# Side-chain swaps in a nanobody against MntR

The nanobody covered a mostly helical surface of MntR, a transcriptional regulator from Flavobacterium. Exposed leucines lay across this surface, with lysines and short loops around its edges.

Target sequence: MTPSEQEYLKQIYLYTHKQNENVSTNALALLVSTKASSVTDMVKKLAAKDLVVHNPYYGTSLSESGEREAIIILRRYLFWQLLLVRKLKIENVEAAALATQLQAVNSDMLSEKLFAFLDCPRHDIFGKFIPGSPDRK

Starting nanobody: QVQLVEYGGGSVQAGGYLRLSCVASGSISSLNILGWYRQAPGKERELVASITWGGSTNYADSVKGRFTISRDNAKNTVYLQMNSLKPEDTAVYYCAAVRQRLPVDLYWGQGTQVTVSS

Computed backbone of the complex, before any changes:
Amino acid sequence: MTPSEQEYLKQIYLYTHKQNENVSTNALALLVSTKASSVTDMVKKLAAKDLVVHNPYYGTSLSESGEREAIIILRRYLFWQLLLVRKLKIENVEAAALATQLQAVNSDMLSEKLFAFLDCPRHDIFGKFIPGSPDRK
Amino acid sequence: QVQLVEYGGGSVQAGGYLRLSCVASGSISSLNILGWYRQAPGKERELVASITWGGSTNYADSVKGRFTISRDNAKNTVYLQMNSLKPEDTAVYYCAAVRQRLPVDLYWGQGTQVTVSS
């Protein structure tokens, strides 16, 4: 899974989790900072991998497997974000940009070590609940 | 809460130019992405341009090379410079802002009319 594919899954999760509705191509283009035609191409690619469900009228949502992947990616992002902000004192906007790059480092061992190092955090830098690991238990 | 107010709309002839601005106020720390959408009568709202905190920009193909998005963080303002305007650019233009957190926050302005006559 490419870093770009990971960012799409995370952003679809973040939007659909709050809105309880699918995300349009134009909204997703803003969220991932690209043009709408690129979003259309990526969503078709993700749908072919059974990671998203796309409808021309109703927009895009995550499949069950897409949601599991999105939560794993989001957890990596949030742990890096906590480290960058709370330990390294990097400003929130810059830390978000760095955490977006760091989330692509796909190592369960690193993620578990980071989680433990941060004292098993339950809330992100904004005080919002960090979703639980979909692969635990 | 975030409030977005657009300025600079109006009427111009084809080939002309306009500069839109959008002033953000309220809880504006951590806004990561700013953008401009437009909506013509009877059409869906479409993304025209976006800019990230780091300055990365994206444009719809229909405006690339003619429009420029920029931001002034000291004034909490995003701009859209619109050159070589065409009648097809006639629409209500909306400012949008994203705060990347769980869950994501997406904010909209009230819109400003741009009319380009032949």

All structures and binding effects described here were computed, and none was measured. Numbering is sequential along each chain rather than following an antibody scheme.

At the start, the binder's framework lay against target Asn26, Ala29 and Leu30, while its CDR3 reached across target Leu14, Tyr15 and Lys18 toward Phe126. Each candidate was made from, and compared with, the best design so far, called the baseline.

## Methionine in place of Pro103

Pro103, in the binder's CDR3, rested against target Lys18. With methionine there, the candidate ranked far worse, and no reliable binding pose emerged. A flexible chain may have given up proline's restraint on the loop without offering a useful contact in return.

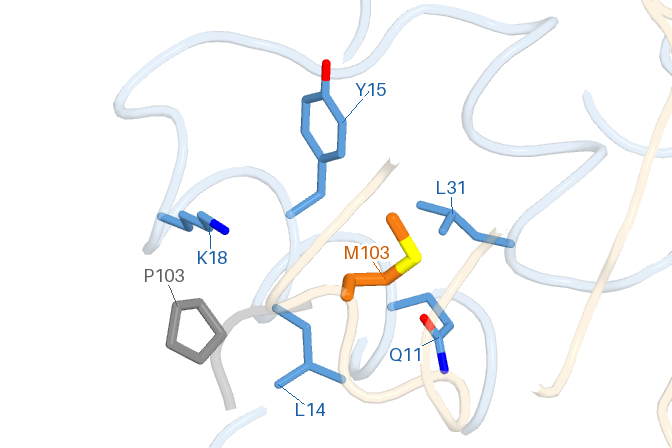
Methionine in place of Pro103, overlaid on the earlier design's pose near target Leu14, Tyr15 and Lys18, with the old side chain gray, the new one orange and target residues blue. The close-ups each come from a single predicted structure, whose polar contacts are dashed; a bond that most other predictions lack is treated as absent in the text.

## Phenylalanine in place of Gln100

Gln100 of CDR3 only grazed target Gln11, Leu31 and Phe126. The swap to phenylalanine was computed to be strongly unfavorable. The complex could no longer be modelled with confidence, perhaps because a rigid ring fitted poorly where a flexible, polar chain had been.

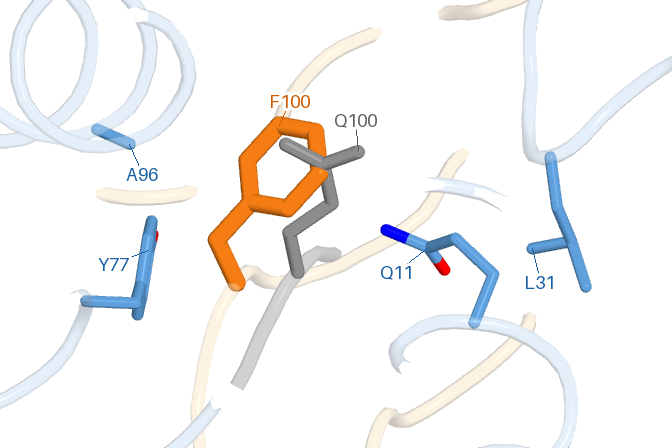
Phenylalanine in place of Gln100, with target Gln11, Leu31, Tyr77 and Ala96.

## Phenylalanine in place of Leu34

The binder's Leu34, in CDR1, made only marginal contact with target Leu30. Phenylalanine improved the modelled interface greatly, and this candidate became the baseline.

The ring was just as distant from the target, and binder Asn58 lost its packing against target Ser33, so the contacts did not explain the gain. This position usually points into a nanobody's core, where a larger residue might steady the binding loops.

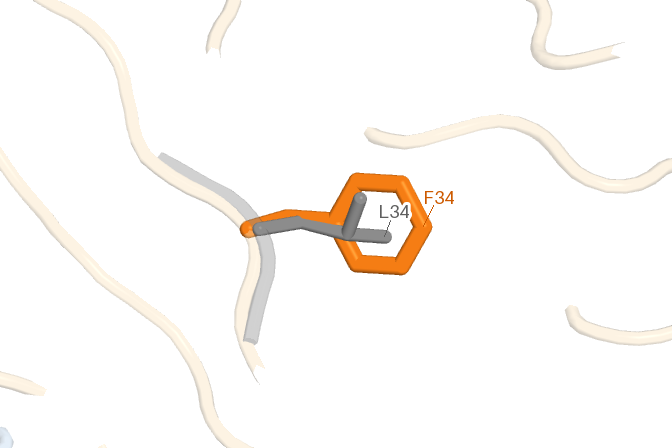
Phenylalanine in place of Leu34, with no target residue near enough to be drawn.

## Arginine in place of Thr52, glutamate in place of Pro103

In the binder, Thr52 of CDR2 brushed target Ser33, and Pro103 lay on target Lys18. Swapped together, they gave a candidate that ranked far worse.

Arg52 hydrogen-bonded to target Ser33 and the backbone of Leu31, and Glu103 formed salt bridges with target Lys18 and Lys128, but binder Leu102 left target Leu14. The new polar contacts may not have repaid the cost of shedding water, though neither swap could be blamed alone.

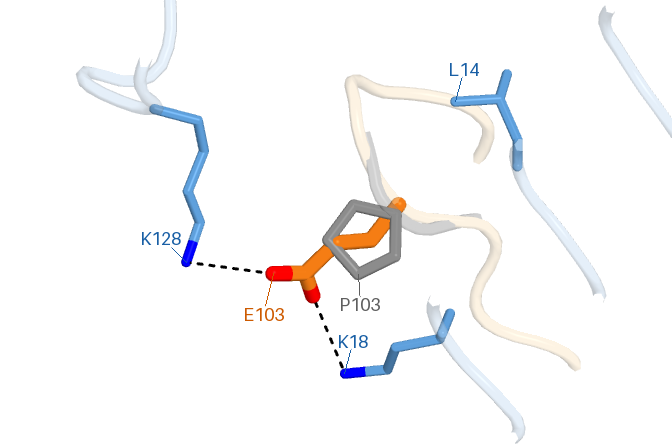
Glutamate in place of Pro103, with target Leu14, Lys18 and Lys128.

## Phenylalanine in place of Leu31, methionine in place of Gln100

The binder's Leu31, in CDR1, lay at the fringe of target Val93, while its Gln100 by then hydrogen-bonded to the backbone of the target's Leu31. With both swaps, the modelled interface deteriorated.

Phe31 stayed peripheral, and Met100 packed against target Gln11 without the hydrogen bond. That loss could account for the result, although the pair was never separated.

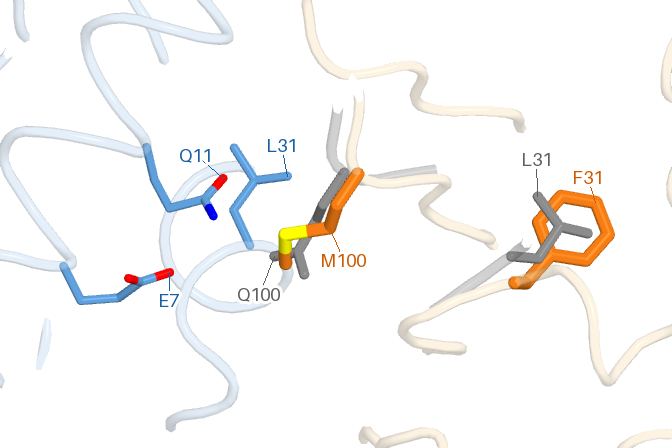
Methionine in place of Gln100 and phenylalanine in place of binder Leu31, with target Glu7, Gln11 and Leu31.

## Alanine in place of Ile33, tyrosine in place of Pro103

Ile33 of CDR1 packed against target Leu30 and Leu31, and Pro103 of CDR3 against target Lys18. This candidate was expected to be a stronger binder, and both swaps entered the baseline.

Ala33 scarcely reached target Leu30, whereas Tyr103 spread over target Leu14 and Lys18. Binder Gln100 switched its hydrogen bond to target Gln11, and binder Leu102 moved from target Leu74 to Leu78. The broad ring may have helped, or the smaller alanine may have let the binder settle differently; the two effects could not be told apart.

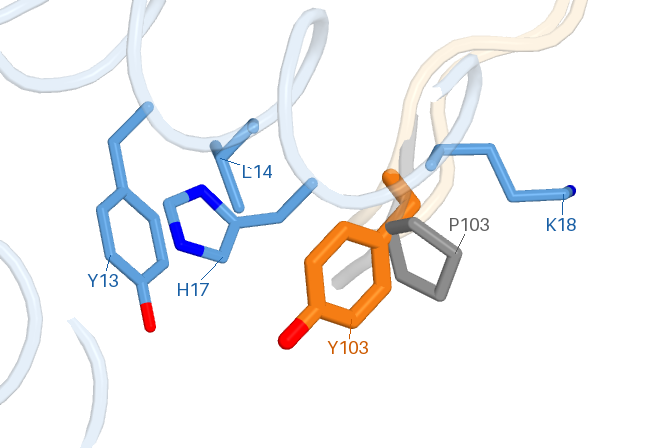
Tyrosine in place of Pro103, with target Tyr13, Leu14, His17 and Lys18.

## Threonine in place of Val104

Val104 of CDR3 sat against target Leu14, Tyr15 and Leu31, and its backbone hydrogen-bonded to target Gln19. Threonine ranked about the same and was not kept. It preserved the contacts with Tyr15, Leu31 and Gln19 and met Leu14 through a backbone hydrogen bond, probably because its small, branched shape resembles valine's.

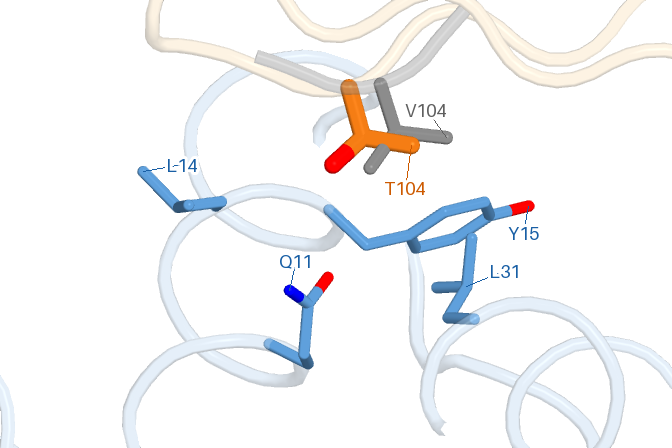
Threonine in place of Val104, with target Gln11, Leu14, Tyr15 and Leu31.

## Tryptophan in place of Tyr59

Tyr59, in CDR2, only skimmed target Lys35. Tryptophan left the modelled interface essentially unchanged, and the baseline stood. The larger ring came no more firmly into contact, suggesting that this side chain lay largely outside the interface.

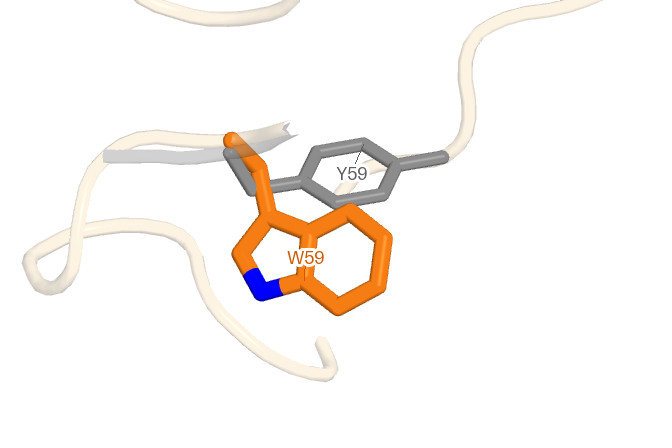
Tryptophan in place of Tyr59, with no target residue within drawing range.

## Lysine in place of Arg101

Arg101 of CDR3 leaned on target Phe126. The swap to lysine was computed to be neutral, so arginine stayed. Lysine packed against the same ring, and either long, positive side chain seemed able to cover it.

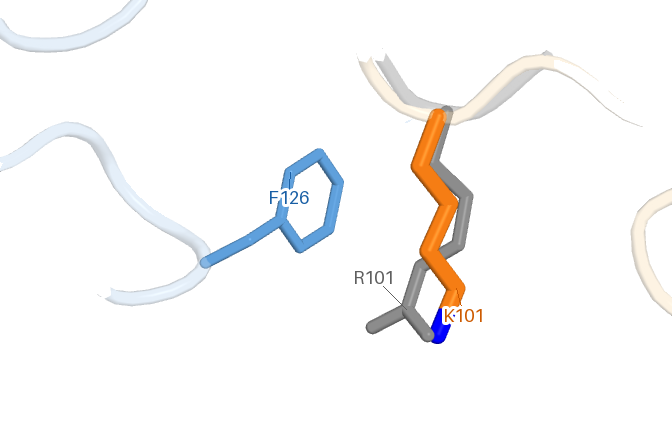
Lysine in place of Arg101, beside target Phe126.

## Aspartate in place of Asn58

Asn58 of CDR2 hydrogen-bonded to the backbone of target Ser33 and packed against target Thr34. With aspartate, the candidate was expected to be a much weaker binder and had no dependable pose. Aspartate has nearly the same shape but lacks the amide hydrogen-bond donor, so it may have put a negative charge against a backbone carbonyl.

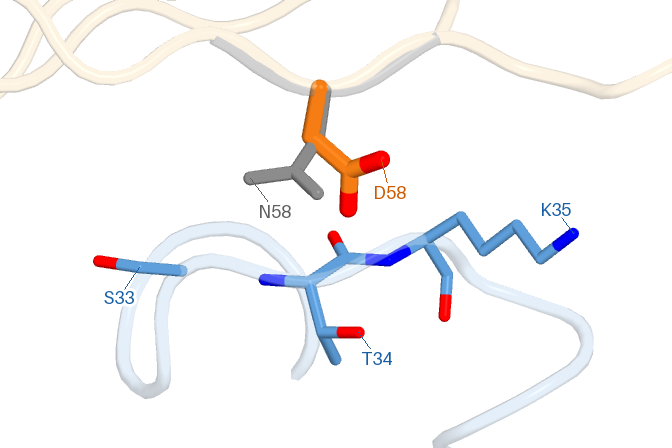
Aspartate in place of Asn58, overlaid on the earlier design's pose, with target Ser33, Thr34 and Lys35.

## Phenylalanine in place of Leu102

Leu102 of CDR3 was tucked against target Leu14 and Leu78. The modelled interface deteriorated sharply with phenylalanine. The ring kept Leu78 but left Leu14, lying instead against target Lys128 and Pro131. It was probably too bulky to sit as leucine had.

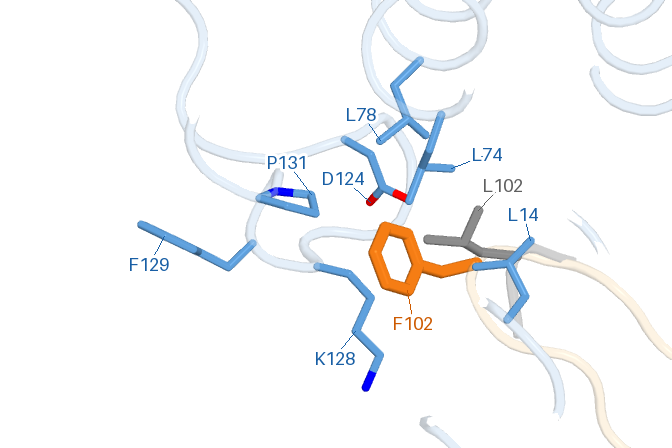
Phenylalanine in place of Leu102, with target Leu14, Leu78, Lys128 and Pro131.

## Asparagine in place of Leu102

The same binder leucine, packed against target Leu14 and Leu78, was swapped for asparagine. The candidate ranked better and became the baseline.

Asn102 hydrogen-bonded to target Gln81 and Asp124 and packed against Phe126. Binder Tyr103 also gained contact with target Tyr13 and Lys128, and binder Val104 formed a backbone hydrogen bond with target Leu14. A compact amide apparently satisfied the polar groups in this partly hydrophobic site while letting its neighbors settle.

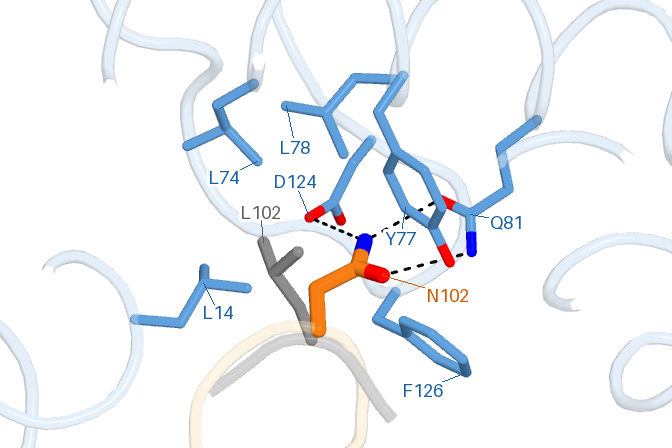
Asparagine in place of Leu102, with target Leu78, Gln81, Asp124 and Phe126.

## Asparagine in place of Tyr103

The binder's Tyr103 now covered target Tyr13, Leu14, Lys18 and Lys128. Swapping it for asparagine was computed to be unfavorable. The short side chain made only glancing contacts, and the backbone hydrogen bond between binder Val104 and target Leu14 disappeared. Polarity without reach seemed insufficient here.

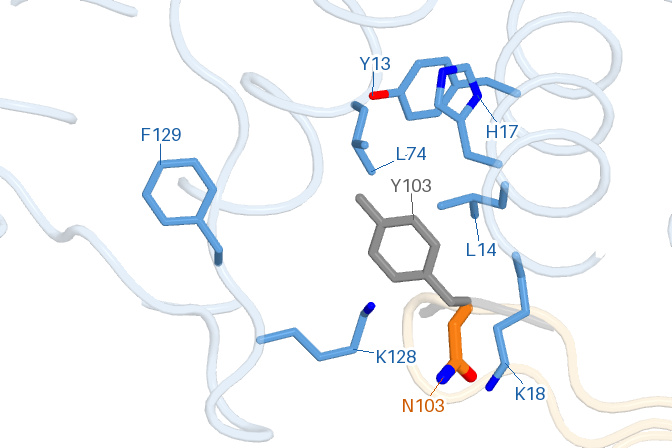
Asparagine in place of Tyr103, with target Tyr13, Leu14, Lys18 and Lys128.

## Glutamate in place of Val104

Binder Val104 packed against target Leu14, Tyr15 and Leu31, with hydrogen bonds from its backbone to target Leu14 and Gln19. Glutamate ranked far worse.

The pose shifted, leaving Glu104 against target Gln11 and Leu14. Binder Gln100 lost its hydrogen bond to target Gln11, and binder Asn102 lost target Gln81 and Phe126. Since threonine had been tolerated, length and charge were likelier problems than polarity itself.

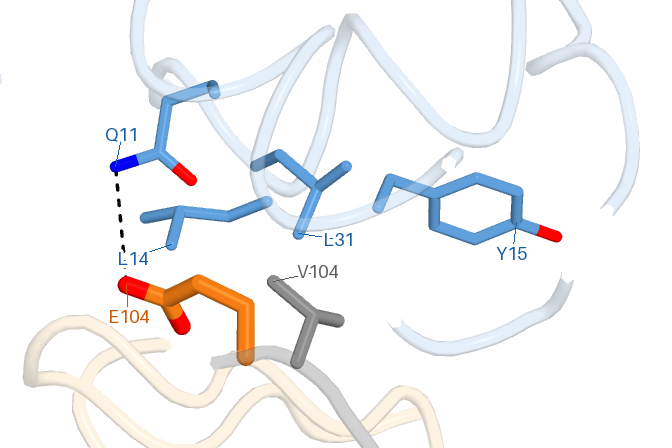
Glutamate in place of Val104, with target Gln11, Leu14, Tyr15 and Leu31.

## Arginine in place of Asn102

Binder Asn102 linked target Gln81 and Asp124 and touched Phe126. Arginine was expected to make a much weaker binder.

It formed a salt bridge with target Asp124 and hydrogen bonds to the backbone of Lys128 and Fhe129's loop segment, but the Gln81 bond was gone. Binder Tyr103 also left target Tyr13 and Leu14, and binder Val104 lost its backbone bond to Leu14. As with phenylalanine, a large residue seemed to draw this part of CDR3 toward the target's loop and away from its helix.

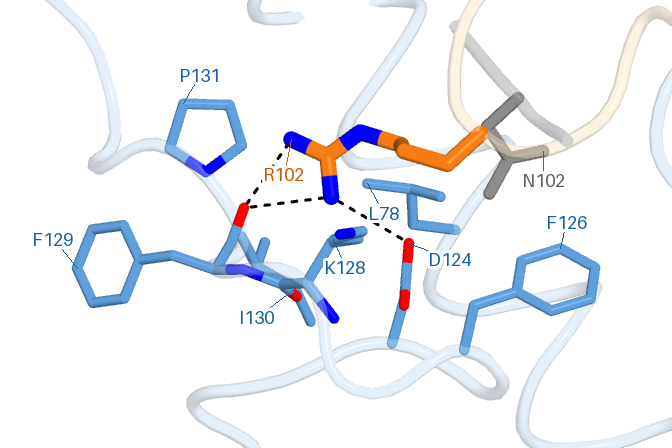
Arginine in place of Asn102, with target Leu78, Asp124, Lys128 and Phe129.

## Lysine in place of Trp53

Trp53 of CDR2 had only a faint contact with target Val93. With lysine, the modelled interface deteriorated. Lys53 found no stable partner, and binder Tyr103 slipped off target Tyr13, Leu14 and Lys18. The tryptophan may have supported the binder's loops, but its own contact did not explain the result.

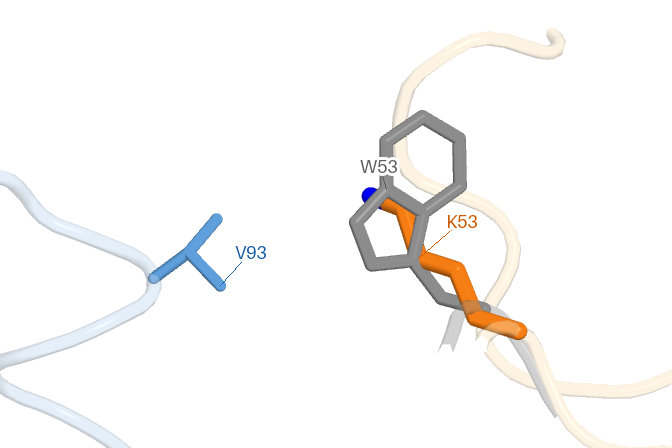
Lysine in place of Trp53, near target Val93.

## Phenylalanine in place of Tyr103

This swap removed only the hydroxyl from binder Tyr103, which lay across target Tyr13, Leu14, Lys18 and Lys128. The candidate ranked worse. Phe103 retained just Lys128, and binder Val104 lost its backbone bond to target Leu14. The hydroxyl may have helped orient the ring, although no hydrogen bond from it was seen.

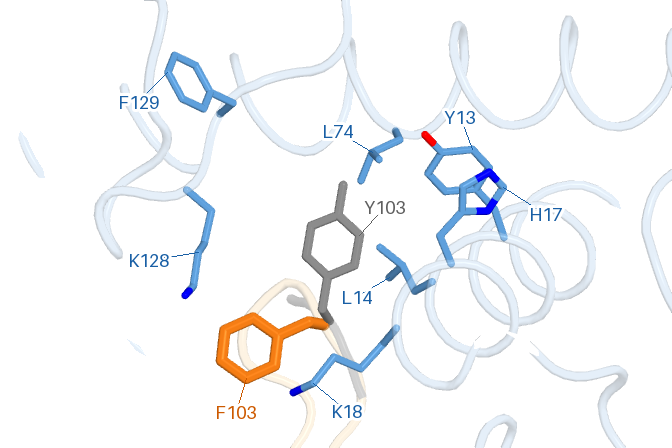
Phenylalanine in place of Tyr103, with target Tyr13, Leu14, Lys18 and Lys128.

## Serine in place of Thr52

Thr52 of CDR2 lightly touched target Ser33. Serine made no appreciable difference to the ranking and was not adopted. Its contact was equally faint, so threonine's methyl group probably contributed little.

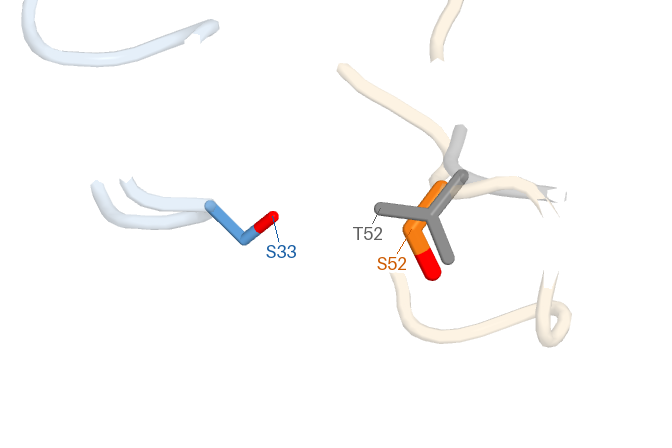
Serine in place of Thr52, beside target Ser33.

## The resulting design and what MntR favors

The best design carried alanine in place of Ile33, phenylalanine in place of Leu34, asparagine in place of Leu102 and tyrosine in place of Pro103. It ranked far better than the start, and its interface was predicted with confidence.

Final nanobody: QVQLVEYGGGSVQAGGYLRLSCVASGSISSLNAFGWYRQAPGKERELVASITWGGSTNYADSVKGRFTISRDNAKNTVYLQMNSLKPEDTAVYYCAAVRQRNYVDLYWGQGTQVTVSS

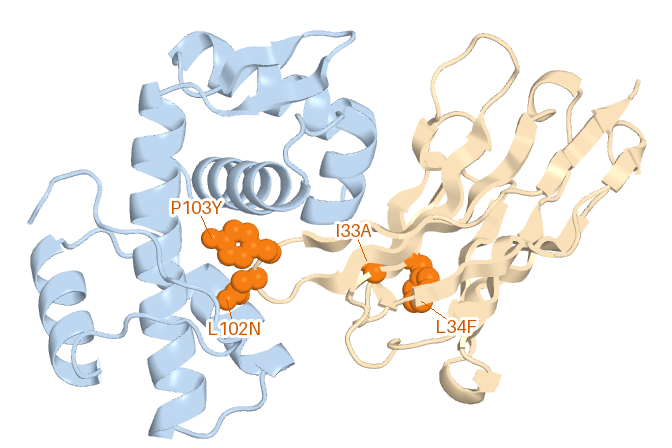
The final complex, with the target pale blue, the binder pale orange and the side chains that differ from the start as orange spheres.

The predictions favored a binder whose CDR3 fitted closely between the target's helices and its Asp124 loop. Binder position 102 did best with a compact amide reaching target Gln81 and Asp124, and 103 with tyrosine across target Tyr13, Leu14 and Lys18. Position 104 suited a small, branched residue against target Tyr15 and Leu31. Glutamine was preferred at 100, near target Gln11, while arginine or lysine at 101 could cover target Phe126.

Outside CDR3, the predictions favored Asn58 against the backbone of target Ser33, along with Phe34 and Trp53, whose benefits appeared indirect. Binder Tyr37, Leu47 and Val98 covered target Leu30, and binder Asp61 and Asp105 paired with target Lys35 and Lys18, respectively, though none of these was varied.

The swaps computed to be most damaging included bulky residues at binder positions 100 and 102, methionine at 103, and negative charge at 58 or 104. New salt bridges did not rescue candidates whose CDR3 had lost packing against target Leu14.